# Reading a nanobody interface, variant by variant

The target is the bacterial ribosomal subunit interface protein.

Target sequence: MQIQINTDNSLQGQENLADAVEREIHAVLGRFSDRITRIEVHLGDTNGAKHGGDDKRCLIEVRLAGRKPETVTEQAESVGLALGGAARKMARLLETAVGKTESAKGGETIRRTDQFG

Starting nanobody, numbered sequentially along the chain: QWQLVESGGGLVQAGGSLRLSCTASGRTISNSRMGWYRQTAGNEREWVAYIYPDGSTVYADSVKGRFTISRDNAKNTVYLQMNSLKPEDTAVYYCAARLRQSGRITLSEENLSWGQGTPVTVSS

Modelled complex:
């Protein structure tokens, strides 16, 4: 599973950001690693959102072996929230695209959502 | 400029163990993500394990439970302990460091500083 991260110049080239993105992708999408050939993550600011609150954007594209790429986008007030939201959207999309019967309900707890399963 | 030098590769029988070392010069590794990759002839380079500045690690599924990445910041060295080796682990193993990037950050292989590689052969 190969990961590429691109950021706008507005987000300053930060090694900590790359590390955080890589860790989040492995945490949320790592269970699909056998099916994924490539992940691209694009992070940036949205224009004109200075007072609107949601001025960060994350786009994630995932390439599956033998299939067309899947793409999701999330906007949020911080890079971390945009990234986390996009990764979770992608996880749900991949569960549908790859087959959702495989990972029924294992590991759920009463106090957690079924996102982790 | 910094340089990465791998060592510890060689010939080992299946089920055996090997420890690879990667010593950096020119920069300290304490603030860089360090990693191991491997490559067989005719195939793409495959990531094996990463270690991050905070000490957290990630492993490819094919090596999880058998390989351990670690580092010693005082010696500026990263290690890959490889246990329960299989013939499928035969490859040239590369140490890699993430290059500092201005403006745009990419994690592609093009933005890594690579060592020369150390060949590992696992005989059956």
């Amino acid at each position: 599973m190969q990961i590429q991260i691109n950021t706008d110049n507005s987000l300053q080239g930060q090694e900590n950001l790359a590390d955080a993105v890589e860790r989040e992708i492995h945490a949320v999408l790592g269970r699909f690693s056998d099916r994924i050939t490539r992940i691209e993550v694009h992070l940036g600011d949205t224009n004109g959102a200075k007072h609107g609150g949601d001025d960060k954007r994350c786009l994630i594209e995932v390439r599956l072996a033998g299939r067309k790429p899947e793409t999701v986008t999330e906007q949020a007030e911080s890079v971390g929230l945009a990234l986390g939201g996009a990764a979770r959207k992608m996880a749900r999309l991949l569960e549908t695209a790859v087959g959702k019967t495989e990972s029924a309900k294992g590991g759920e707890t009463i106090r957690r959502t079924d996102q982790f399963g | 400029q910094w340089q990465l030098v791998e060592s510890g590769g060689g010939l080992v029988q299946a089920g055996g163990s090997l420890r690879l070392s990667c010593t950096a010069s020119g920069r300290t590794i304490s603030n860089s993500r360090m990693g191991w990759y491997r490559q067989t002839a005719g195939n793409e380079r495959e990531w094996v394990a990463y270690i991050y500045p905070d000490g957290s690690t990630v492993y490819a599924d094919s090596v999880k439970g058998r390989f351990t990445i670690s580092r010693d910041n005082a010696k500026n060295t990263v290690y890959l302990q490889m246990n329960s080796l299989k013939p499928e682990d035969t490859a040239v193993y590369y140490c890699a460091a993430r290059l500092r990037q201005s403006g745009r950050i990419t994690l592609s292989e093009e933005n890594l500083s690579w060592g020369q590689g150390t060949p590992v052969t696992v005989s059956s």

All structures and binding outcomes here are predicted, not measured.

## Q101→H

The starting nanobody, our first reference, has no reliable pose, so its CDR3 residue Q101 has no assignable contacts. How would Q101→H change the interaction with the target?

Result: It is predicted to weaken it. The histidine variant also lacks a reliable pose, so contacts cannot explain the decline.

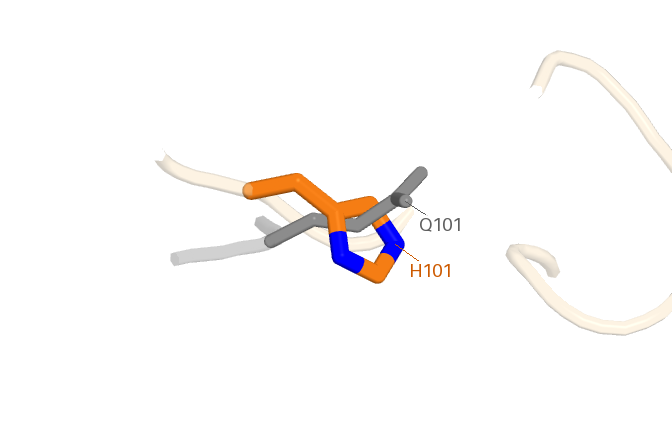
Q101→H, with the old side chain gray and the new one orange; target residues, blue in close-ups, are too distant to appear here. Each close-up shows one of several predicted models, with close polar atoms joined by dashes; the discussion ignores those that don't recur across predictions.

## Y50→F

The binder's Y50, in CDR2, likewise has no known partners, and phenylalanine removes only its hydroxyl. Does the Y50→F variant bind more tightly than the reference?

Result: Yes, far more tightly, by prediction, and it becomes the reference. A credible pose emerges, with F50 against the target's helical E22 and H26. The site probably suits a ring but accommodates the polar hydroxyl poorly.

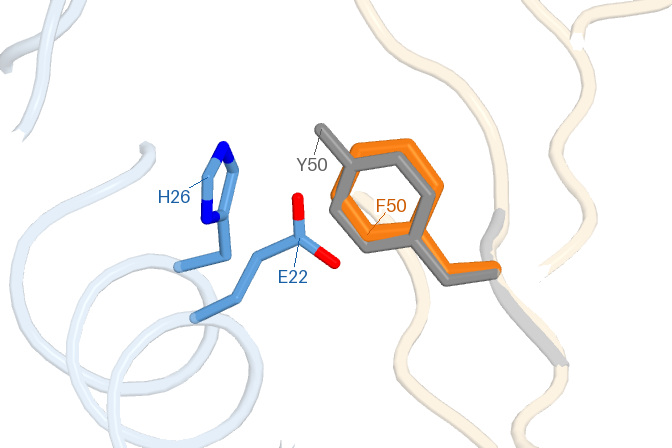
Y50→F with target residues E22 and H26.

## I105→N/T106→L/L107→M

In CDR3, I105 and L107 pair backbones with the target's strand at I5 and I3. I105 also touches target A18, and L107 touches I3, I5 and E22. Between them, T106 meets target Q2 and hydrogen-bonds to Q4. Would swapping the reference for I105→N/T106→L/L107→M improve our hit?

Result: No, a predicted setback. The pose shifts: N105 bonds to target N6, M107 touches Q4, and backbone pairing passes to binder residues 104, 106 and 108. Disrupting the nonpolar, polar, nonpolar pattern may let the strands slip out of register.

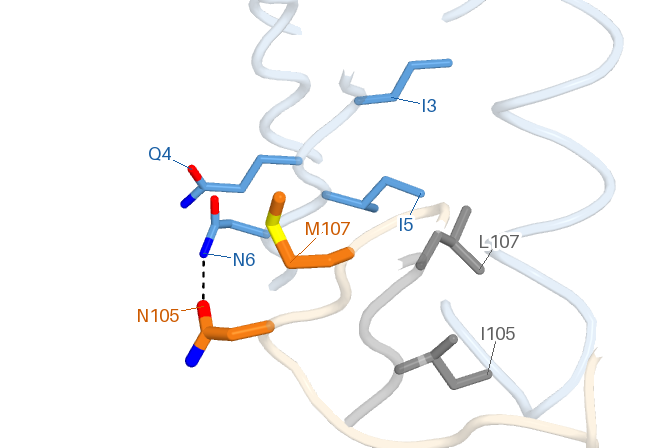
L107→M and I105→N with target residues I3, Q4, I5 and N6.

## R33→K/R98→Y/L107→R

R33 in CDR1 forms a salt bridge with target E22, and R98 in CDR3 bridges to both D19 and E22. The binder's L107 lies against target I3, I5 and E22. Should R33→K/R98→Y/L107→R bind worse than the reference?

Result: Yes, it is expected to bind worse. K33 keeps its bridge, Y98 hydrogen-bonds to target E15, and R107 bridges to target E15, D19 and E22. These new charge pairs apparently cannot repay the loss of R98's bridges and leucine's nonpolar packing.

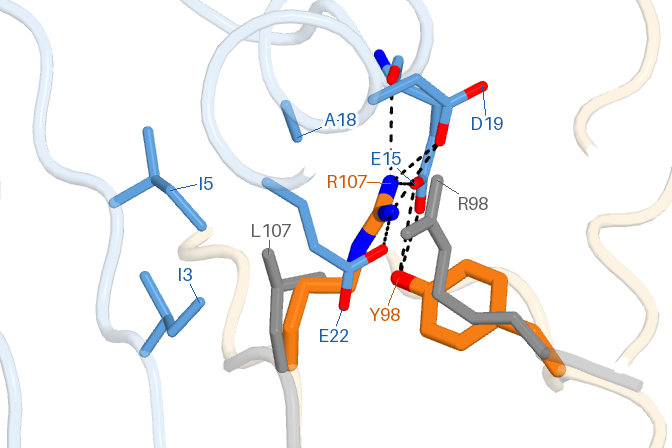
L107→R and R98→Y with target residues including I3, I5, E15, D19 and E22.

## Y52→L/I105→T/L107→R

Y52 in CDR2 covers target D19, E22 and R23, hydrogen-bonding to E22 and the R23 backbone. The binder's I105 and L107 hold the target strand. How would Y52→L/I105→T/L107→R change the interaction?

Result: The prediction is a weaker interaction. In a shifted pose, L52 touches only target R23, T105 bonds to target N6, and R107 approaches the target's similarly charged R38. Lost ring contacts, altered strand pairing and repulsion could all contribute.

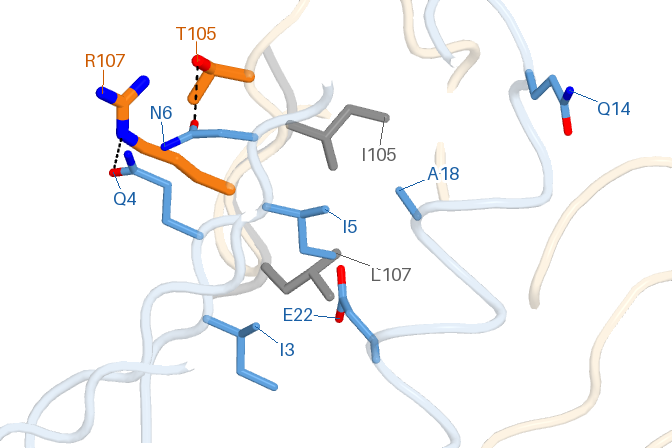
L107→R and I105→T with target residues including I3, Q4, I5 and N6.

## R33→G/S56→Y/S108→M

The binder's R33 pairs with target E22, S56 in CDR2 hydrogen-bonds to target R23, and S108 in CDR3 touches target Q2. Does R33→G/S56→Y/S108→M bind more tightly than the reference?

Result: No, modelled binding is far weaker, with no dependable pose. Glycine removes a positive charge and tyrosine may crowd the helix, but the effects cannot be separated.

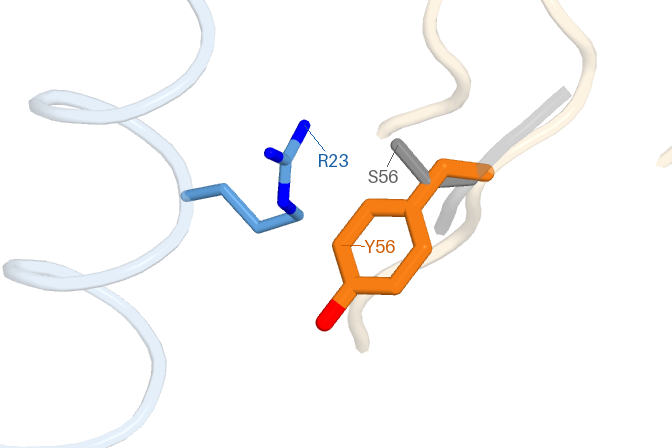
S56→Y with target residue R23.

## F50→Y/L107→I/N111→S

The binder's F50 rests on target E22 and H26, and its L107 on I3, I5 and E22. N111 in CDR3 has no lasting contact. Would adopting F50→Y/L107→I/N111→S improve our hit?

Result: No, a large predicted setback, and the pose becomes uncertain. The restored hydroxyl is the leading suspect, since removing it alone helped so much, though the other substitutions may add to the cost.

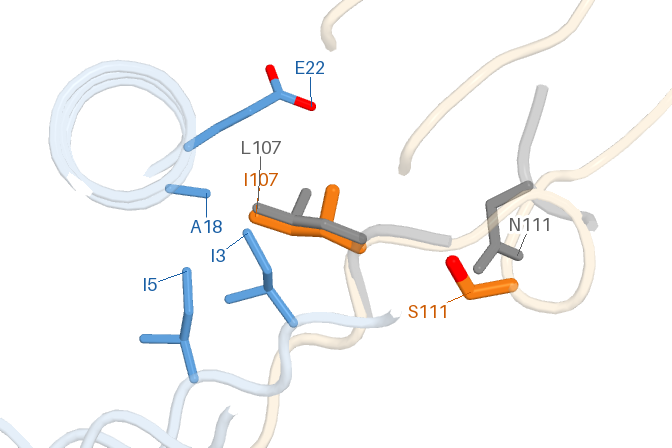
L107→I and N111→S with target residues I3, I5, A18 and E22.

## S32→A/S102→K/R104→T

Neither S32 in CDR1 nor S102 in CDR3 consistently touches the target, while CDR3's R104 hydrogen-bonds to target N6. Should S32→A/S102→K/R104→T bind worse than the reference?

Result: No, it is predicted to bind better, and all three substitutions carry forward. None of the new residues makes a steady contact, so contacts leave the gain unexplained. Threonine's preference for extended backbones might help shape the loop.

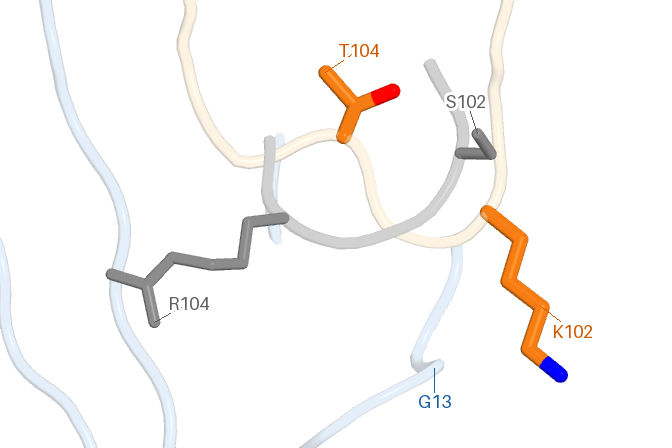
R104→T and S102→K with target residue G13.

## R98→N/I105→M/T106→V

The binder's R98 bridges to target D19 and E22. Its I105 now both pairs with and leans on target I5, while T106 hydrogen-bonds to target Q4. How would R98→N/I105→M/T106→V change the interaction?

Result: It would greatly weaken the modelled interaction. N98 only grazes target E22, M105 keeps just the backbone pairing, and V106 touches target Q2 without bonding to Q4. Losing charge beside the acidic helix and a hydroxyl beside the strand plausibly explains much of this.

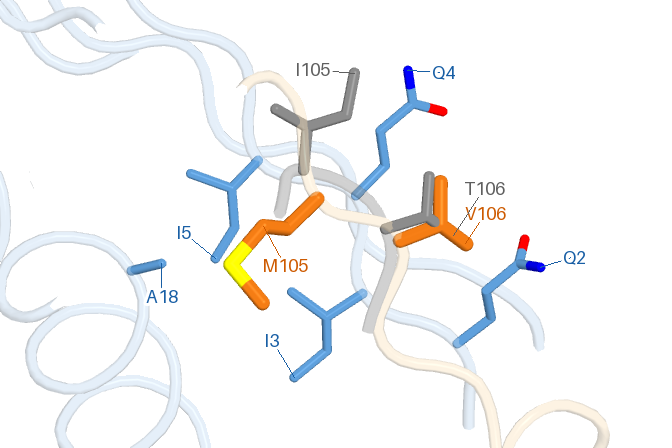
I105→M and T106→V with target residues Q2, I3, Q4, I5 and A18.

## F50→N/T106→I/E109→V

The binder's F50 meets target E22 and H26, its T106 meets Q2 and Q4, and E109 in CDR3 just brushes target M1. Does F50→N/T106→I/E109→V bind more tightly than the reference?

Result: No, far less tightly in the prediction. N50 hydrogen-bonds to target E22 but leaves H26, I106 packs without a hydrogen bond, and V109 has no stable partner. Framework W47 also loses target G30. A new bridge from binder D54 to target R23 seems too little to replace the ring and hydroxyl.

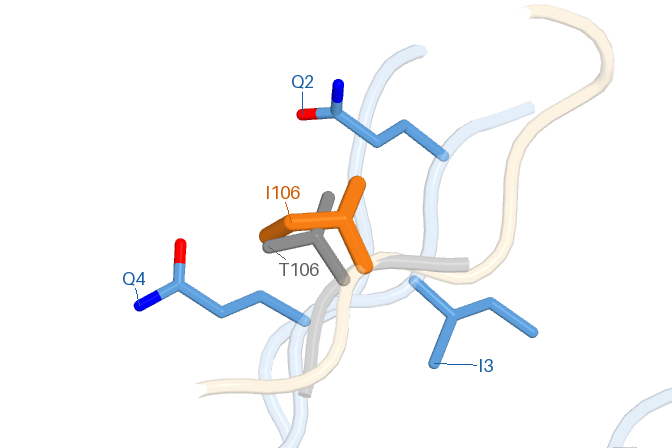
T106→I with target residues Q2, I3 and Q4.

## F50→Y/L107→R

The binder's F50 and L107 both touch target E22, with F50 also reaching H26 and L107 reaching I3 and I5. Would switching to F50→Y/L107→R improve our hit?

Result: No, a large computed setback. Y50 retains only target H26, while R107 leaves the strand and bridges to target D19 and E22. Binder W47 and V58 lose helix contacts too. Added polarity appears to disturb a surface that prefers close packing.

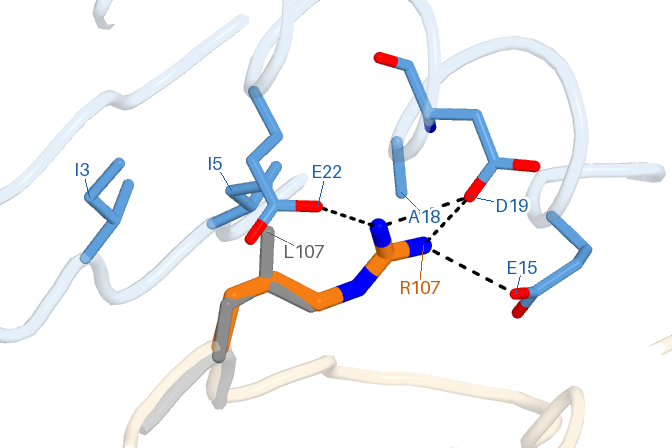
L107→R with target residues including I3, I5, A18, D19 and E22.

## R33→S/K102→S/T106→V

The binder's R33 bridges to target E22, its K102 has no consistent partner, and its T106 bonds to target Q4. Should R33→S/K102→S/T106→V bind worse than the reference?

Result: Yes, it is expected to bind far worse, and no trustworthy pose remains. Serine cannot supply the salt bridge, nor valine the side-chain hydrogen bond, so the hold on helix and strand may loosen together.

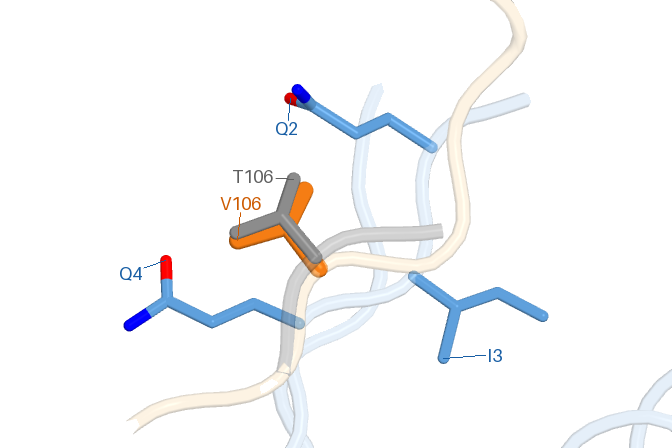
T106→V with target residues Q2, I3 and Q4.

## L99→R/E110→A

L99 and E110 sit in CDR3, neither in regular contact with the target. How would L99→R/E110→A change the interaction?

Result: It is predicted to strengthen it, and this variant becomes the reference. Neither new side chain steadily touches the target, but binder K102 now meets target E15, G103 pairs backbones with target Q12, and T104 rests on target N6. Binder L107 and S108 give up packing against target I3 and Q2, respectively. The benefit is probably indirect, through loop shape or a more positive charge near the acidic helix.

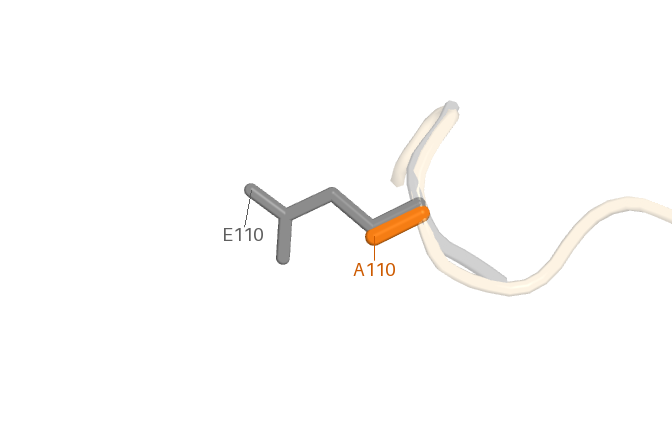
E110→A, with no target residue near enough to draw.

## R98→K/R100→S/T106→V

In CDR3, R98 bridges to target D19 and E22, R100 bridges to target E15, and T106 bonds to target Q4. Does R98→K/R100→S/T106→V bind more tightly than the reference?

Result: No, predicted binding is much weaker. K98 bridges only to E22, S100 hydrogen-bonds to D19, and V106 merely packs against Q2 and Q4. Binder G103 and T104 lose their contacts as well. The arginines' reach and broad charged ends may matter, although valine could share the blame.

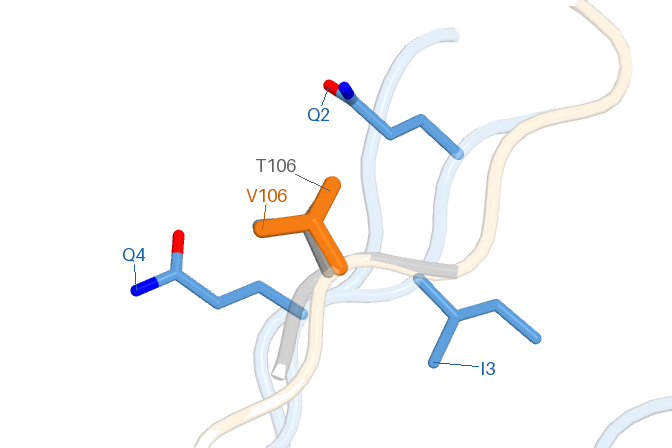
T106→V with target residues Q2, I3 and Q4.

## Y52→K

The binder's Y52 spreads over target D19, E22 and R23, combining packing with hydrogen bonds. Lysine is flexible and positively charged. Would trading the reference for Y52→K improve our hit?

Result: No, a major predicted setback, leaving no reliable pose. This substitution stands alone, so position 52 is responsible. Even beside acidic residues, a positive charge apparently cannot replace the tyrosine's ring and hydroxyl.

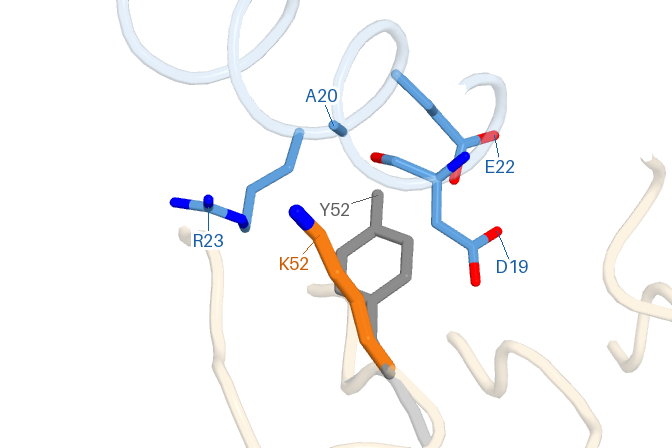
Y52→K with target residues D19, A20, E22 and R23.

## R33→Y/Y52→N

The binder's R33 and Y52 converge on target E22, one through a salt bridge and the other through packing and a hydrogen bond. Should R33→Y/Y52→N bind worse than the reference?

Result: Yes, far worse by prediction, and the binder cannot be placed with confidence. Asparagine probably covers too little of the helix, and a ring at 33 does not appear to compensate.

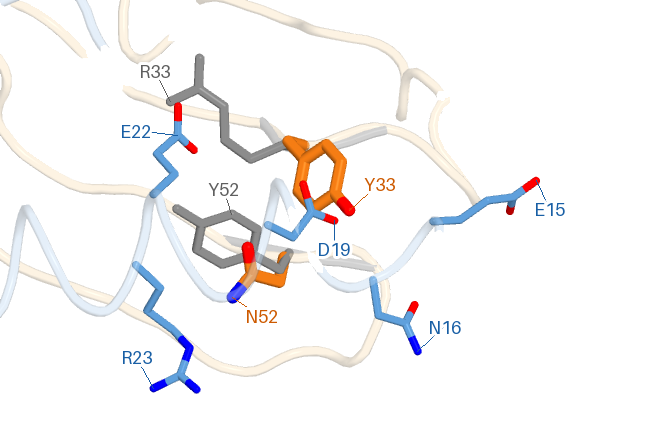
Y52→N and R33→Y with target residues E15, N16, D19, E22 and R23.

## R100→Y/T106→Y/L107→Y

The binder's R100 bridges to target E15, its T106 meets Q2 and Q4, and its L107 pairs with I3 while touching I5 and E22. How would R100→Y/T106→Y/L107→Y change the interaction?

Result: It would sharply weaken the computed interaction. The pose shifts, with Y100 skimming target N16 and D19, Y106 pairing with target I5, and Y107 moving to target Q4. The bulky rings likely push the strand out of register, compounding the lost salt bridge.

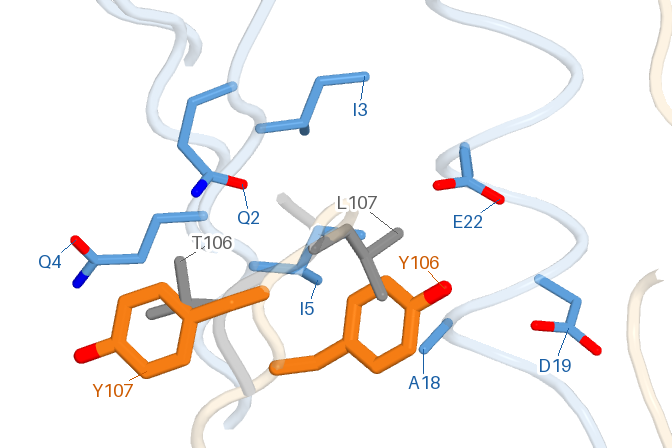
T106→Y and L107→Y with target residues including Q2, I3, Q4, I5 and A18.

## Y52→S

Serine keeps a hydroxyl but lacks the ring that the binder's Y52 lays across target D19, E22 and R23. Does Y52→S bind more tightly than the reference?

Result: No, it is modelled to bind far less tightly, without a dependable pose. A hydroxyl alone seems insufficient, presumably because the ring both packs and carries that group to its partners.

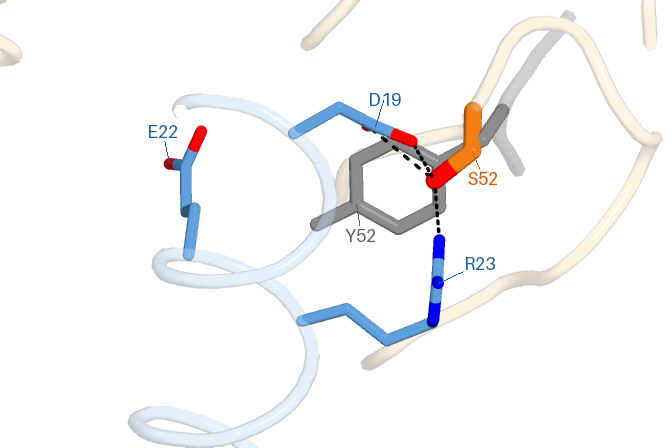
Y52→S with target residues D19, E22 and R23.

## What this target wants from a binder

The best design carries S32→A/Y50→F/L99→R/S102→K/R104→T/E110→A. It has a confidently modelled interface and is predicted to bind far better than the start.

Final sequence: QWQLVESGGGLVQAGGSLRLSCTASGRTISNARMGWYRQTAGNEREWVAFIYPDGSTVYADSVKGRFTISRDNAKNTVYLQMNSLKPEDTAVYYCAARRRQKGTITLSEANLSWGQGTPVTVSS

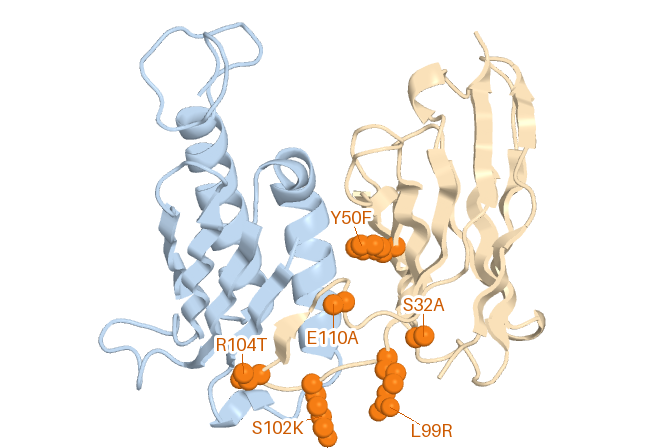
The final complex, with the target pale blue, the binder pale orange and side chains that differ from the start as orange spheres.

Against the target's helix, the predictions favor two distinct aromatics: phenylalanine at binder position 50 and tyrosine at 52. These preferences are the best supported, because single substitutions isolate them. Binder W47, S56 and V58 extend the packing, and arginines at 33, 98 and 100 complement the target's acidic E15, D19 and E22.

Along the target's strand, the predictions favor backbone pairing by the binder's I105, T106 and L107. The nonpolar outer residues rest on target I5, while the central threonine hydrogen-bonds to target Q4. Binder K102, G103 and T104 lengthen this contact surface in the design carrying R99 and A110. These CDR3 lessons, like the case for R33, come from grouped substitutions, so individual contributions remain uncertain.

The predictions disfavor tyrosine at 50 and loss of the ring at 52. They also disfavor variants that remove the salt-bridging arginines, drop the hydroxyl-bearing threonine at 106, or put charge or a bulky ring at 107. Extra salt bridges are a poor predicted trade when they cost packing or strand alignment.